Designing an antibody Fv against a Bacillota S24/S26 family peptidase

Target, an S24/S26 family peptidase from Bacillota: MKQTGNIEQCLKDMGFAVVPISGTSMWPLLKEGKSQVQLVSGRTKQLKKGDIVLYRRKDGTLVLHRIIKIVKNNTYLVCGDHQWKSEEQIREDQILAAAQGFFINGRYIDEKIWWYRLYQKIWNGNLTIRRCCLAFLRLTGLEKKSLK
Starting design, an antibody Fv with heavy chain HC (VH) and light chain LC (VL): VH: EVQLQESGPSLVKPSQTLSLTCSVTGDSVTRNVWSWIRKFPGNKLEYMGYISYRGSTYYHPSLKSRISITRDTSKNQYYLQLNSVTTEDTATYYCASHTGAVWGAGTTVTVSS VL: DIVLTQSPATLSVTPGDSVSLSCRASQSVELILHWYQQKSHESPRLLIKYANALESGIPSRFSGSGSGTDFTLSINSVETEDFGMYFCQQIYTRQYTFGGGTKLEIK

Computed backbone of the complex, before any changes:
Amino acid sequence: MKQTGNIEQCLKDMGFAVVPISGTSMWPLLKEGKSQVQLVSGRTKQLKKGDIVLYRRKDGTLVLHRIIKIVKNNTYLVCGDHQWKSEEQIREDQILAAAQGFFINGRYIDEKIWWYRLYQKIWNGNLTIRRCCLAFLRLTGLEKKSLK
Amino acid sequence: EVQLQESGPSLVKPSQTLSLTCSVTGDSVTRNVWSWIRKFPGNKLEYMGYISYRGSTYYHPSLKSRISITRDTSKNQYYLQLNSVTTEDTATYYCASHTGAVWGAGTTVTVSS
Amino acid sequence: DIVLTQSPATLSVTPGDSVSLSCRASQSVELILHWYQQKSHESPRLLIKYANALESGIPSRFSGSGSGTDFTLSINSVETEDFGMYFCQQIYTRQYTFGGGTKLEIK
């Protein structure tokens, strides 16, 4: 079901939603205005490193970022794919949903597809390497071209 | 691994209430969204409604005055209740996961006097 | 209600032929359309989710394409086990609807 209103209420009522990407924090995988994500609630007990989650910050803001590390007592370290500074101490009760799939370039991409799993492993493996890659992409102009 | 099995009467008289049970194995009834779907003679499929993770329900507007979908977490079952049936409710009734990945075998219900 | 119109109503083919089945929506459903197969005396079986993603365990001869209002299910080299009914379904709105179906039968 396409969600254009209160996503939190939709997830509570339906357990799933398809939402458009807002912002650039999940670039290069997800692009604002072009990509959508399929979210499923009820998967919070099965969350793994590398999963993309929708969570609510203390200020009430809804954020879609990737789990970098699972810490004791089911707290999480998260980071957007376009970032290299992580956000700490995300509790499981802050997590509303996890991504099950993506709509990228007019195609549905299941989270199990091999190239996504490879991307997840490589991009998520080392934030210092990611920072270097992002700096290179900015210096060459490729980031600006892709964001357009 | 996830299996669904419908049970209930095969014959119901007009004006009575049709009650069906779906038994869920291999998953918890509270950890998925579960649907009722029926197929009329002539191969027309109708989505009847669902019950969500937290027990919220959705019903097709044409049925909302007569339909109820409930669940019992201790029995791991969910239920269809359709009130005031007519011969037009004769169909094969299916339980299914909301994604359509898993379906029960279906149960044929005839509404006849 | 979003009406899904499937065509043709019946398609007669010989095993080995390649076929395309059409589903048209009365308004855009983007990519949020599924394809099901139902053989005689069986339950529906999910083939394609979200217009173009093959469900696990479904043979690669099945494929889906389209977006918005026009969708196509393609079967490359039909096998004898493929005969039966095919339905599209949209879940774009809460009022989920099915198409009227296409019967694939042996010539």

The site is a patch formed by the target's first residues (M1, K2), the end of a helix and the loop after it (D13, M14, G15), neighboring strands (F16, V18, Q36, Q38, S41) and the stretch from F103 to D110. HC lies over the helix end, with HC Y50, S52, Y53 and S56 near D13, M14, G15 and S41, and HC H98 against F16. LC covers the rest: LC E30 pairs its charge with target K2, LC Y50 reaches Q38, F103 and Y108, and LC K49 pairs with D110. Binder residues carry an HC or LC label and are numbered straight along each chain. Structures and outcomes alike are computed, not measured: each statement about binding is a forecast based on how good the modeled interface looks.

What does the mutant HC Y53->N + LC R94->W do? HC Y53, in CDR-H2, lies against target G15 and S41. LC R94, in CDR-L3, lies against target M1 and M14. The first change swaps an aromatic ring for a small amide, the second a charged chain for a large ring.
Result: this mutant is predicted to weaken binding strongly, and the starting design stays the baseline. The model finds no reliable placement for it, so no new contacts can be read. Tryptophan's bulk may fit poorly where the arginine lay, but the pair doesn't show which change matters more.

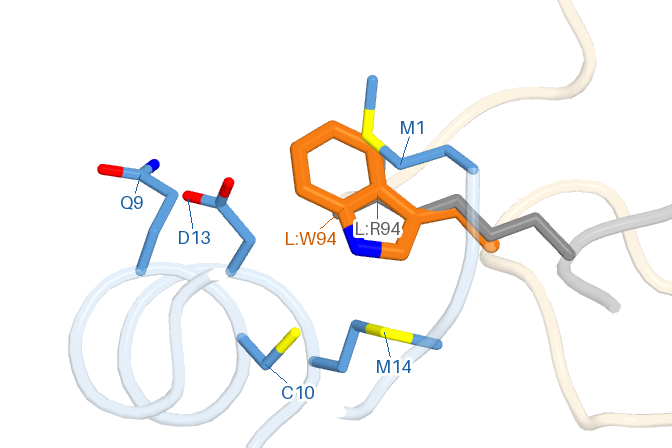
Close-up of LC R94->W with target M1, Q9, C10, D13 and M14; the old side chain is gray, the new one orange and the target blue. Only one of the repeated predictions is pictured each time, with dashes for its possible hydrogen bonds; the discussion ignores those that don't recur across predictions.

What if HC H98->N is joined with LC A53->G? HC H98, in CDR-H3, sits against target F16. LC A53, in CDR-L2, touches target Y108 with its single methyl group, which glycine lacks.
Result: the pair is predicted to strengthen binding and becomes the baseline. The side chain of HC N98 now hydrogen-bonds to the backbone of target M14, while LC G53 only grazes Y108. Nearby, HC V33 gains contact with M14 and HC Y50 with D13, though LC E30 and LC Y50 lose hydrogen bonds to Q36 and Q38. The small polar amide at HC 98 probably helps, but the changes were not tested apart.

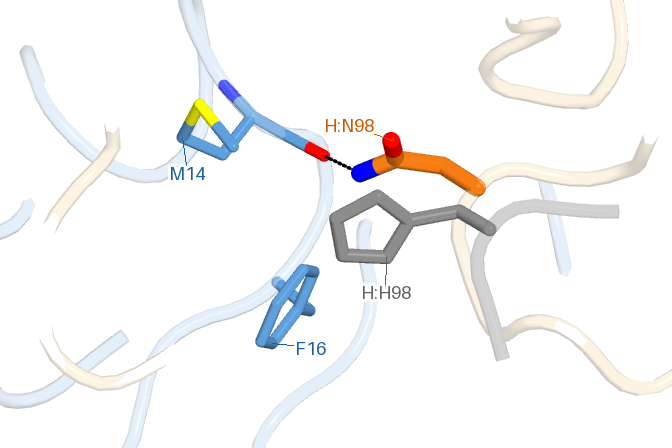
Close-up of HC H98->N with target M14 and F16.

Can the two tyrosines numbered 50 be replaced by other large side chains, as in HC Y50->W + LC Y50->L? In the baseline, HC Y50 (CDR-H2) touches target D13 and M14 and its side chain hydrogen-bonds to the backbone of D13. LC Y50 (CDR-L2) lies against Q38, F103 and Y108.
Result: binding is predicted to weaken, and the baseline stands. HC W50 still touches D13 and M14, but its hydrogen bond is gone. LC L50 keeps its old neighbors and adds V18, while LC L31 loses G106. The missing hydrogen bond is a plausible reason, since tryptophan has no hydroxyl.

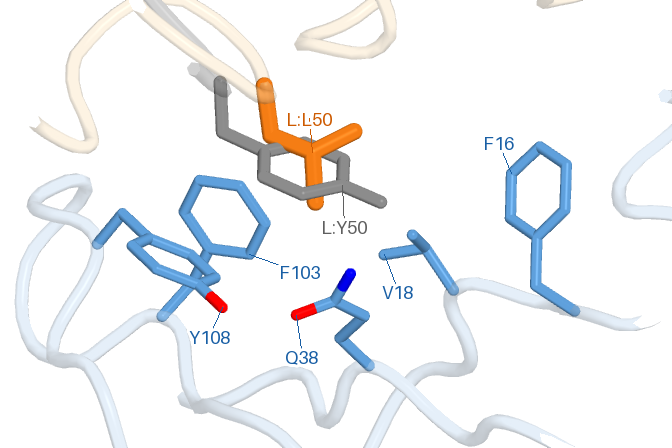
Close-up of LC Y50->L with target F16, V18, Q38, F103 and Y108.

How does the mutant HC S56->T + LC Y50->S fare? HC S56, in CDR-H2, makes only light contact with target D13, and threonine adds one methyl group there. LC Y50 is the tyrosine against Q38, F103 and Y108, here cut down to a small hydroxyl side chain.
Result: a strong weakening of binding is predicted, so the baseline is kept. The modeled complex is too uncertain to give contacts for either new residue. Serine is probably too small to fill the tyrosine's place, though the HC change can't be excluded as a contributor.

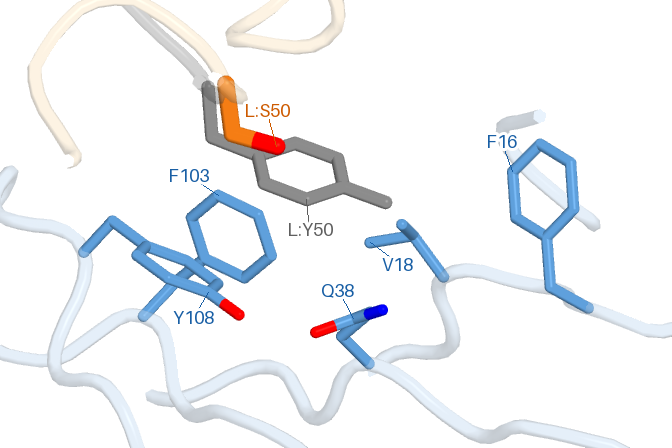
Close-up of LC Y50->S, the variant laid onto the earlier design's pose, with target F16, V18, Q38, F103 and Y108.

What follows from putting positive charge on HC, with N32->R + Y50->K? HC N32, in CDR-H1, just brushes target T44. HC Y50 contacts D13 and M14 and holds the backbone of D13.
Result: binding is predicted to stay about the same, and the baseline is not replaced. HC K50 keeps a side-chain hydrogen bond to the backbone of D13 but no longer rests on M14, and HC R32 has no lasting contact. HC V33 also leaves M14, and LC L31 leaves G106. The retained hydrogen bond, with lysine's positive charge near the acidic D13, may offset the lost contacts.

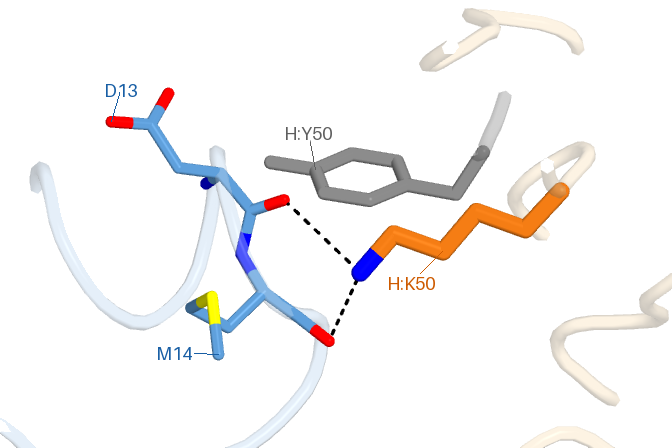
Close-up of HC Y50->K with target D13 and M14.

What does LC E30->L + N52->R do? LC E30, in CDR-L1, forms a salt bridge with target K2. LC N52, in CDR-L2, hydrogen-bonds through its side chain to the backbone of G106 and Y108 and lies against R107.
Result: this mutant is predicted to weaken binding strongly; the baseline remains. No dependable arrangement emerges from the model. Leucine can't pair with K2, and arginine brings a positive charge close to R107, so either change could hurt.

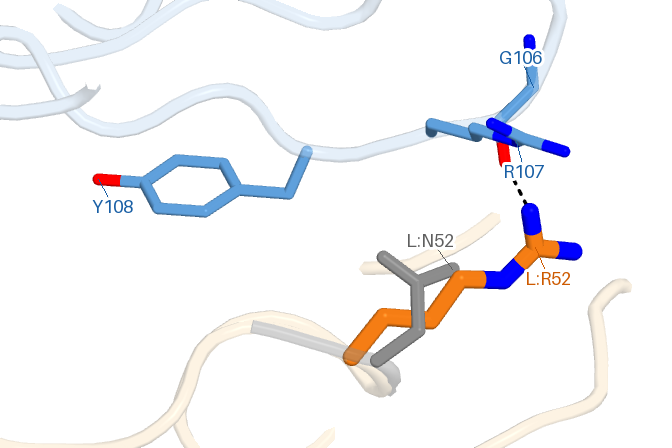
Close-up of LC N52->R with target G106, R107 and Y108.

Does a negative charge suit HC 50, in the mutant HC R31->N + Y50->E? HC R31, in CDR-H1, lightly touches target R43 and T44. HC Y50 still has its contacts with D13 and M14 and its hydrogen bond to the D13 backbone.
Result: binding is predicted to weaken, and the baseline carries on. HC N31 touches the same two residues lightly, but HC E50 has only faint contact with D13 and M14 and no hydrogen bond. A backbone hydrogen bond between LC I91 and target M1 is lost as well. Glutamate and D13 are both negative, so repulsion is a likely cause.

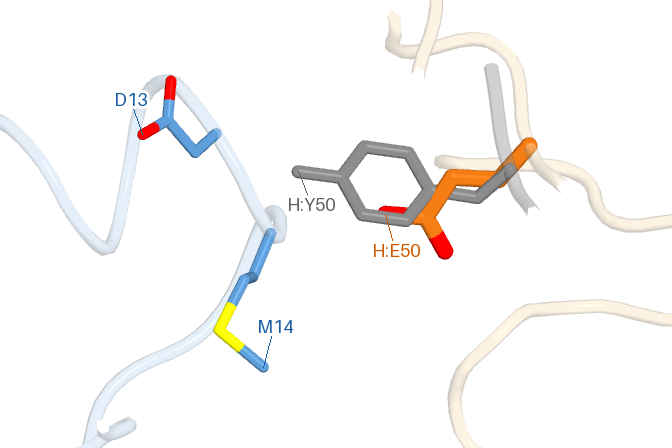
Close-up of HC Y50->E with target D13 and M14.

What if the same two LC positions, 30 and 52, become serine and phenylalanine, E30->S + N52->F? The old residues are again the glutamate paired with target K2 and the asparagine bonded to the backbone of G106 and Y108.
Result: binding is predicted to weaken strongly, and the baseline holds. Once more the model can't settle the complex. Phenylalanine's side chain can't make the asparagine's hydrogen bonds, and serine lacks the charge to pair with K2. The two effects can't be separated.

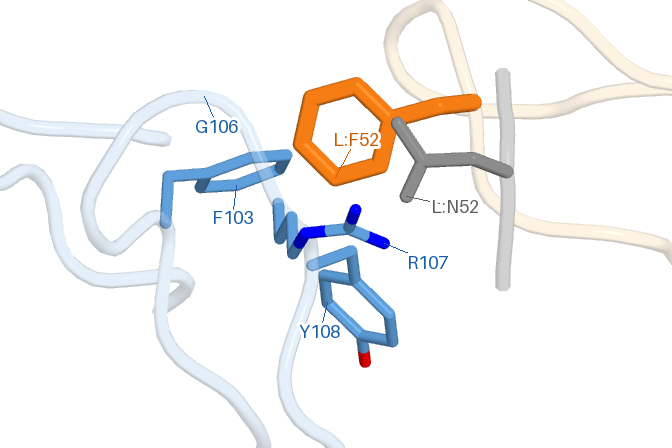
Close-up of LC N52->F with target F103, G106, R107 and Y108.

How much do the two tyrosines at position 50 matter if both shrink, in HC Y50->G + LC Y50->T? The HC tyrosine serves D13 and M14; the LC tyrosine serves Q38, F103 and Y108.
Result: a strong weakening is predicted, leaving the baseline in place. The new contacts are unknown, because the model gives no trustworthy position for this mutant. Both changes remove an aromatic ring, and that loss of contact surface is the likely reason, without showing which ring counts for more.

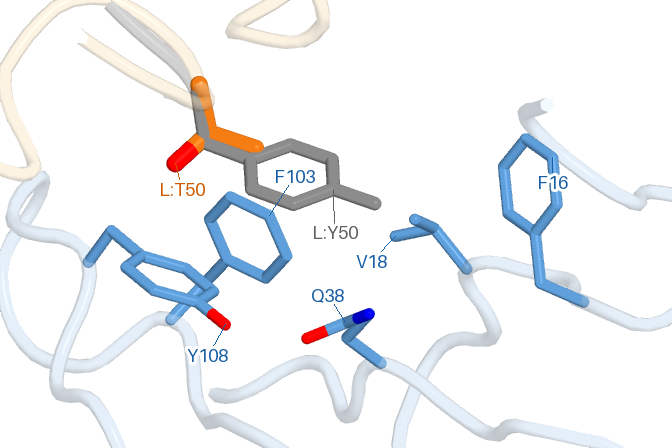
Close-up of LC Y50->T, the variant laid onto the earlier design's pose, with target F16, V18, Q38, F103 and Y108.

What does LC L31->K + Y92->F change? LC L31, in CDR-L1, rests on target F103 and G106. LC Y92, in CDR-L3, touches K2 and bonds with it backbone to backbone.
Result: the mutant is predicted to weaken binding strongly, and the baseline is retained. Yet LC K31 still touches F103 and G106, and LC F92 still touches K2, with its backbone bond moved to Q3. HC Y50 loses M14, and LC I91 loses its backbone bond to M1. Lysine's charge beside the nonpolar F103 may be costly, but the contacts alone don't explain so large a drop.

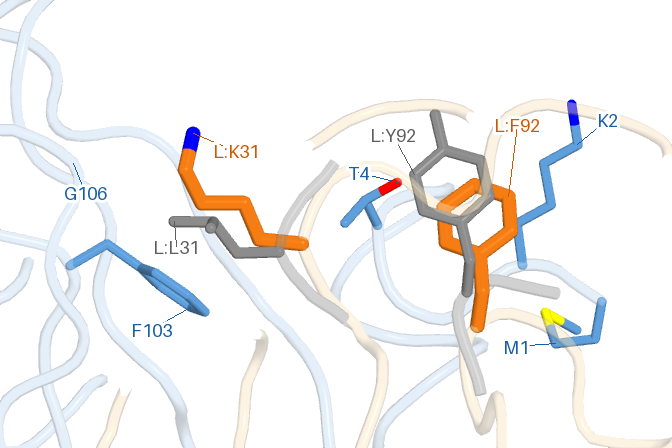
Close-up of LC Y92->F and LC L31->K with target M1, K2, T4, F103 and G106.

What happens with LC I32->R + Y50->L? LC I32, in CDR-L1, lies against target K2 and V18. LC Y50 keeps its place on Q38, F103 and Y108.
Result: binding is predicted to weaken strongly, so the baseline is unchanged. The model offers no firm pose to examine. Arginine puts a positive charge where a nonpolar side chain sat near V18 and the positive K2, a probable problem, though the loss of the tyrosine may add to it.

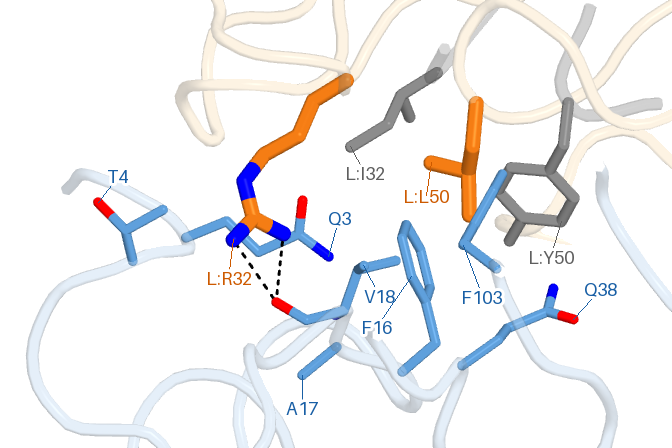
Close-up of LC Y50->L and LC I32->R with target Q3, T4, F16, A17, V18, Q38 and F103.

What does the mutant HC Y53->L + LC Y96->F do? HC Y53 now touches target S41 and R43. LC Y96, in CDR-L3, rests on M14. Each change removes a hydroxyl, and the first also removes the ring.
Result: it is predicted to strengthen binding, and it becomes the new baseline. LC F96 touches both M14 and F16, while HC L53 makes only light contact with L11, G15 and S41. HC N98 also gains F16, and LC I32 gains Q3; the backbone of LC I91 switches from M1 to Q3. A nonpolar ring suits M14 and F16, which may account for part of the gain.

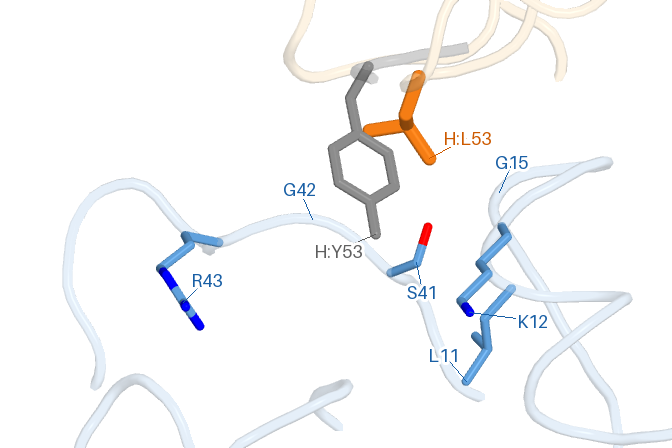
Close-up of HC Y53->L with target L11, K12, G15, S41, G42 and R43.

Are HC S52 and LC R94 needed, or will HC S52->G + LC R94->Q do? HC S52, in CDR-H2, touches target D13, and LC R94 touches M14.
Result: binding is predicted to be about unchanged, and the baseline stays. HC G52 hardly meets D13, but HC S56 gains a hydrogen bond to it. LC Q94 touches M1 and M14 and bonds to the backbone of M1 through both its side chain and its own backbone. These gains probably balance the loss of serine's contact and arginine's charge.

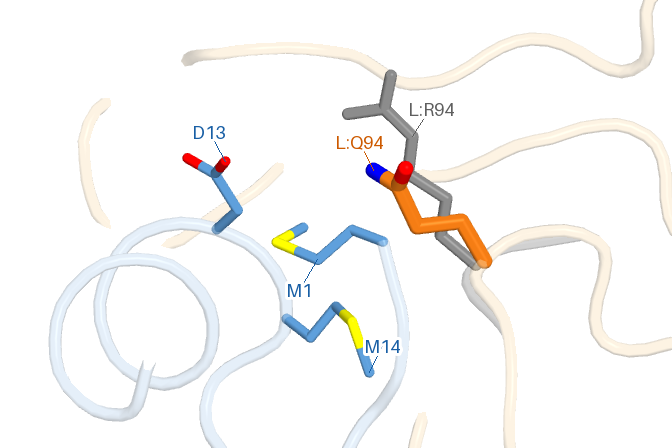
Close-up of LC R94->Q with target M1, D13 and M14.

What if two nonpolar side chains are removed, in HC L53->G + LC I32->G? HC L53 has light contact with target L11, G15 and S41. LC I32 lies against Q3 and V18.
Result: this is predicted to weaken binding strongly, and the baseline survives. The mutant's pose is unresolved, so its contacts stay unknown. Glycine has no side chain to cover V18, and it can also make a loop more flexible; either effect could contribute, at one position or both.

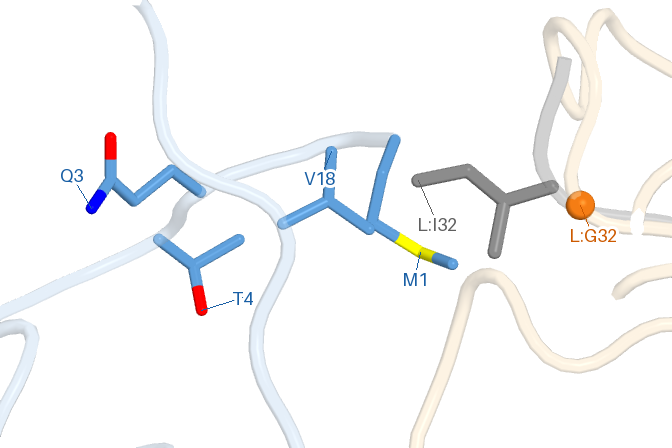
Close-up of LC I32->G with target M1, Q3, T4 and V18.

What comes of reversing a charge, in HC R54->E + LC V29->I? HC R54, in CDR-H2, is a positive residue at the edge of target K12, also positive. LC V29, in CDR-L1, has no steady contact with the target.
Result: the pair is predicted to strengthen binding and is now the baseline. HC E54 lies lightly beside K12 and R43, and the backbone of HC T30 gains a hydrogen bond to R43. LC I29 still has no steady contact. Replacing like charges with opposite ones is the likeliest reason.

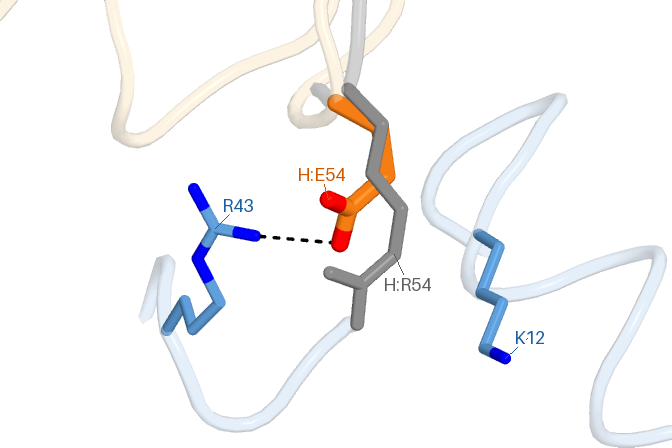
Close-up of HC R54->E with target K12 and R43.

Does more hydrogen bonding at HC 52 help, in HC S52->N + LC F96->Y? HC S52 touches target D13. LC F96 touches M14 and F16, and this change restores the tyrosine of the starting design.
Result: binding is predicted to be much the same, so the baseline is not replaced. HC N52 hydrogen-bonds through its side chain to the backbone of K12 and D13, but LC Y96 no longer touches F16. HC Y50 gains M14, LC R94 gains a backbone bond to M1, and HC L53 loses S41. Gains and losses seem to cancel.

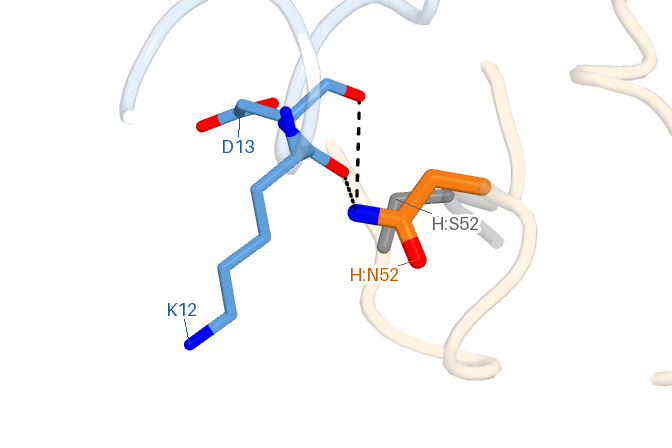
Close-up of HC S52->N with target K12 and D13.

What does HC N98->E + LC Y50->I do? HC N98 bonds through its side chain to the backbone of target M14 and touches F16. LC Y50 hydrogen-bonds to Q3 and lies against Q3, Q38, F103 and Y108.
Result: the mutant is predicted to weaken binding strongly, and the baseline stands. HC E98 still touches M14 and F16 but loses the hydrogen bond. LC I50 meets V18, Q38 and F103, without Q3 or Y108. HC R31 also loses its backbone bond to T44. Isoleucine has neither the ring nor the hydroxyl of tyrosine, a likely part of the cost, though the glutamate may share it.

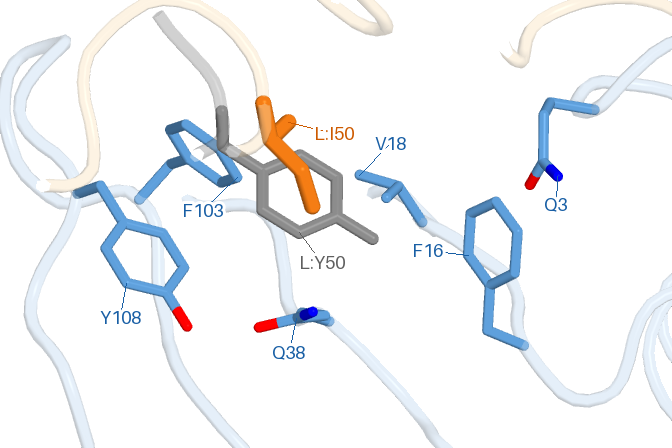
Close-up of LC Y50->I with target Q3, F16, V18, Q38, F103 and Y108.

Which design ends up best? It is the last baseline, which carries HC Y53->L, R54->E and H98->N with LC V29->I, A53->G and Y96->F. It is predicted to strengthen binding strongly compared with the starting design.
Best design: VH: EVQLQESGPSLVKPSQTLSLTCSVTGDSVTRNVWSWIRKFPGNKLEYMGYISLEGSTYYHPSLKSRISITRDTSKNQYYLQLNSVTTEDTATYYCASNTGAVWGAGTTVTVSS VL: DIVLTQSPATLSVTPGDSVSLSCRASQSIELILHWYQQKSHESPRLLIKYANGLESGIPSRFSGSGSGTDFTLSINSVETEDFGMYFCQQIYTRQFTFGGGTKLEIK

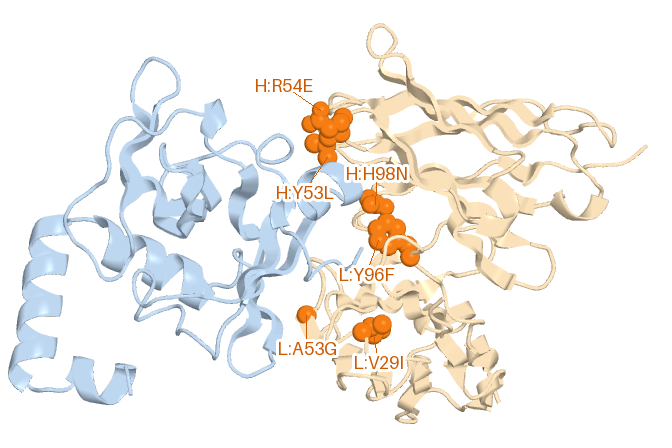
The whole final complex, with the target pale blue, the binder pale orange and the side chains that differ from the start as orange spheres.

What does this target want from a binder? The predictions favor a tyrosine at LC 50, where an aromatic ring with a hydroxyl reaches Q3, Q38, F103 and Y108. Every mutant that replaces it is predicted to bind less well, though always with a second change. At LC 52 they favor asparagine, bonded to the backbone of G106 and Y108, and at LC 30 glutamate near the positive K2; these two were only changed together. LC 31 and 32 appear to want nonpolar side chains against F103 and V18, not a charge or a glycine.

On HC, position 50 does best with a side chain that can hydrogen-bond at D13. Tyrosine serves, lysine may, and glutamate is best avoided beside that acid. HC 98 favors a small amide that can hold the backbone of M14, and HC 54 a negative charge near K12 and R43. HC 53 accepts leucine, while the mutants with asparagine or glycine there fare badly. HC 52 looks tolerant. At LC 94, arginine or glutamine seems safer than tryptophan, and at LC 96 either phenylalanine or tyrosine may serve beside M14. Because every mutant joins two changes, these preferences are best tested one change at a time.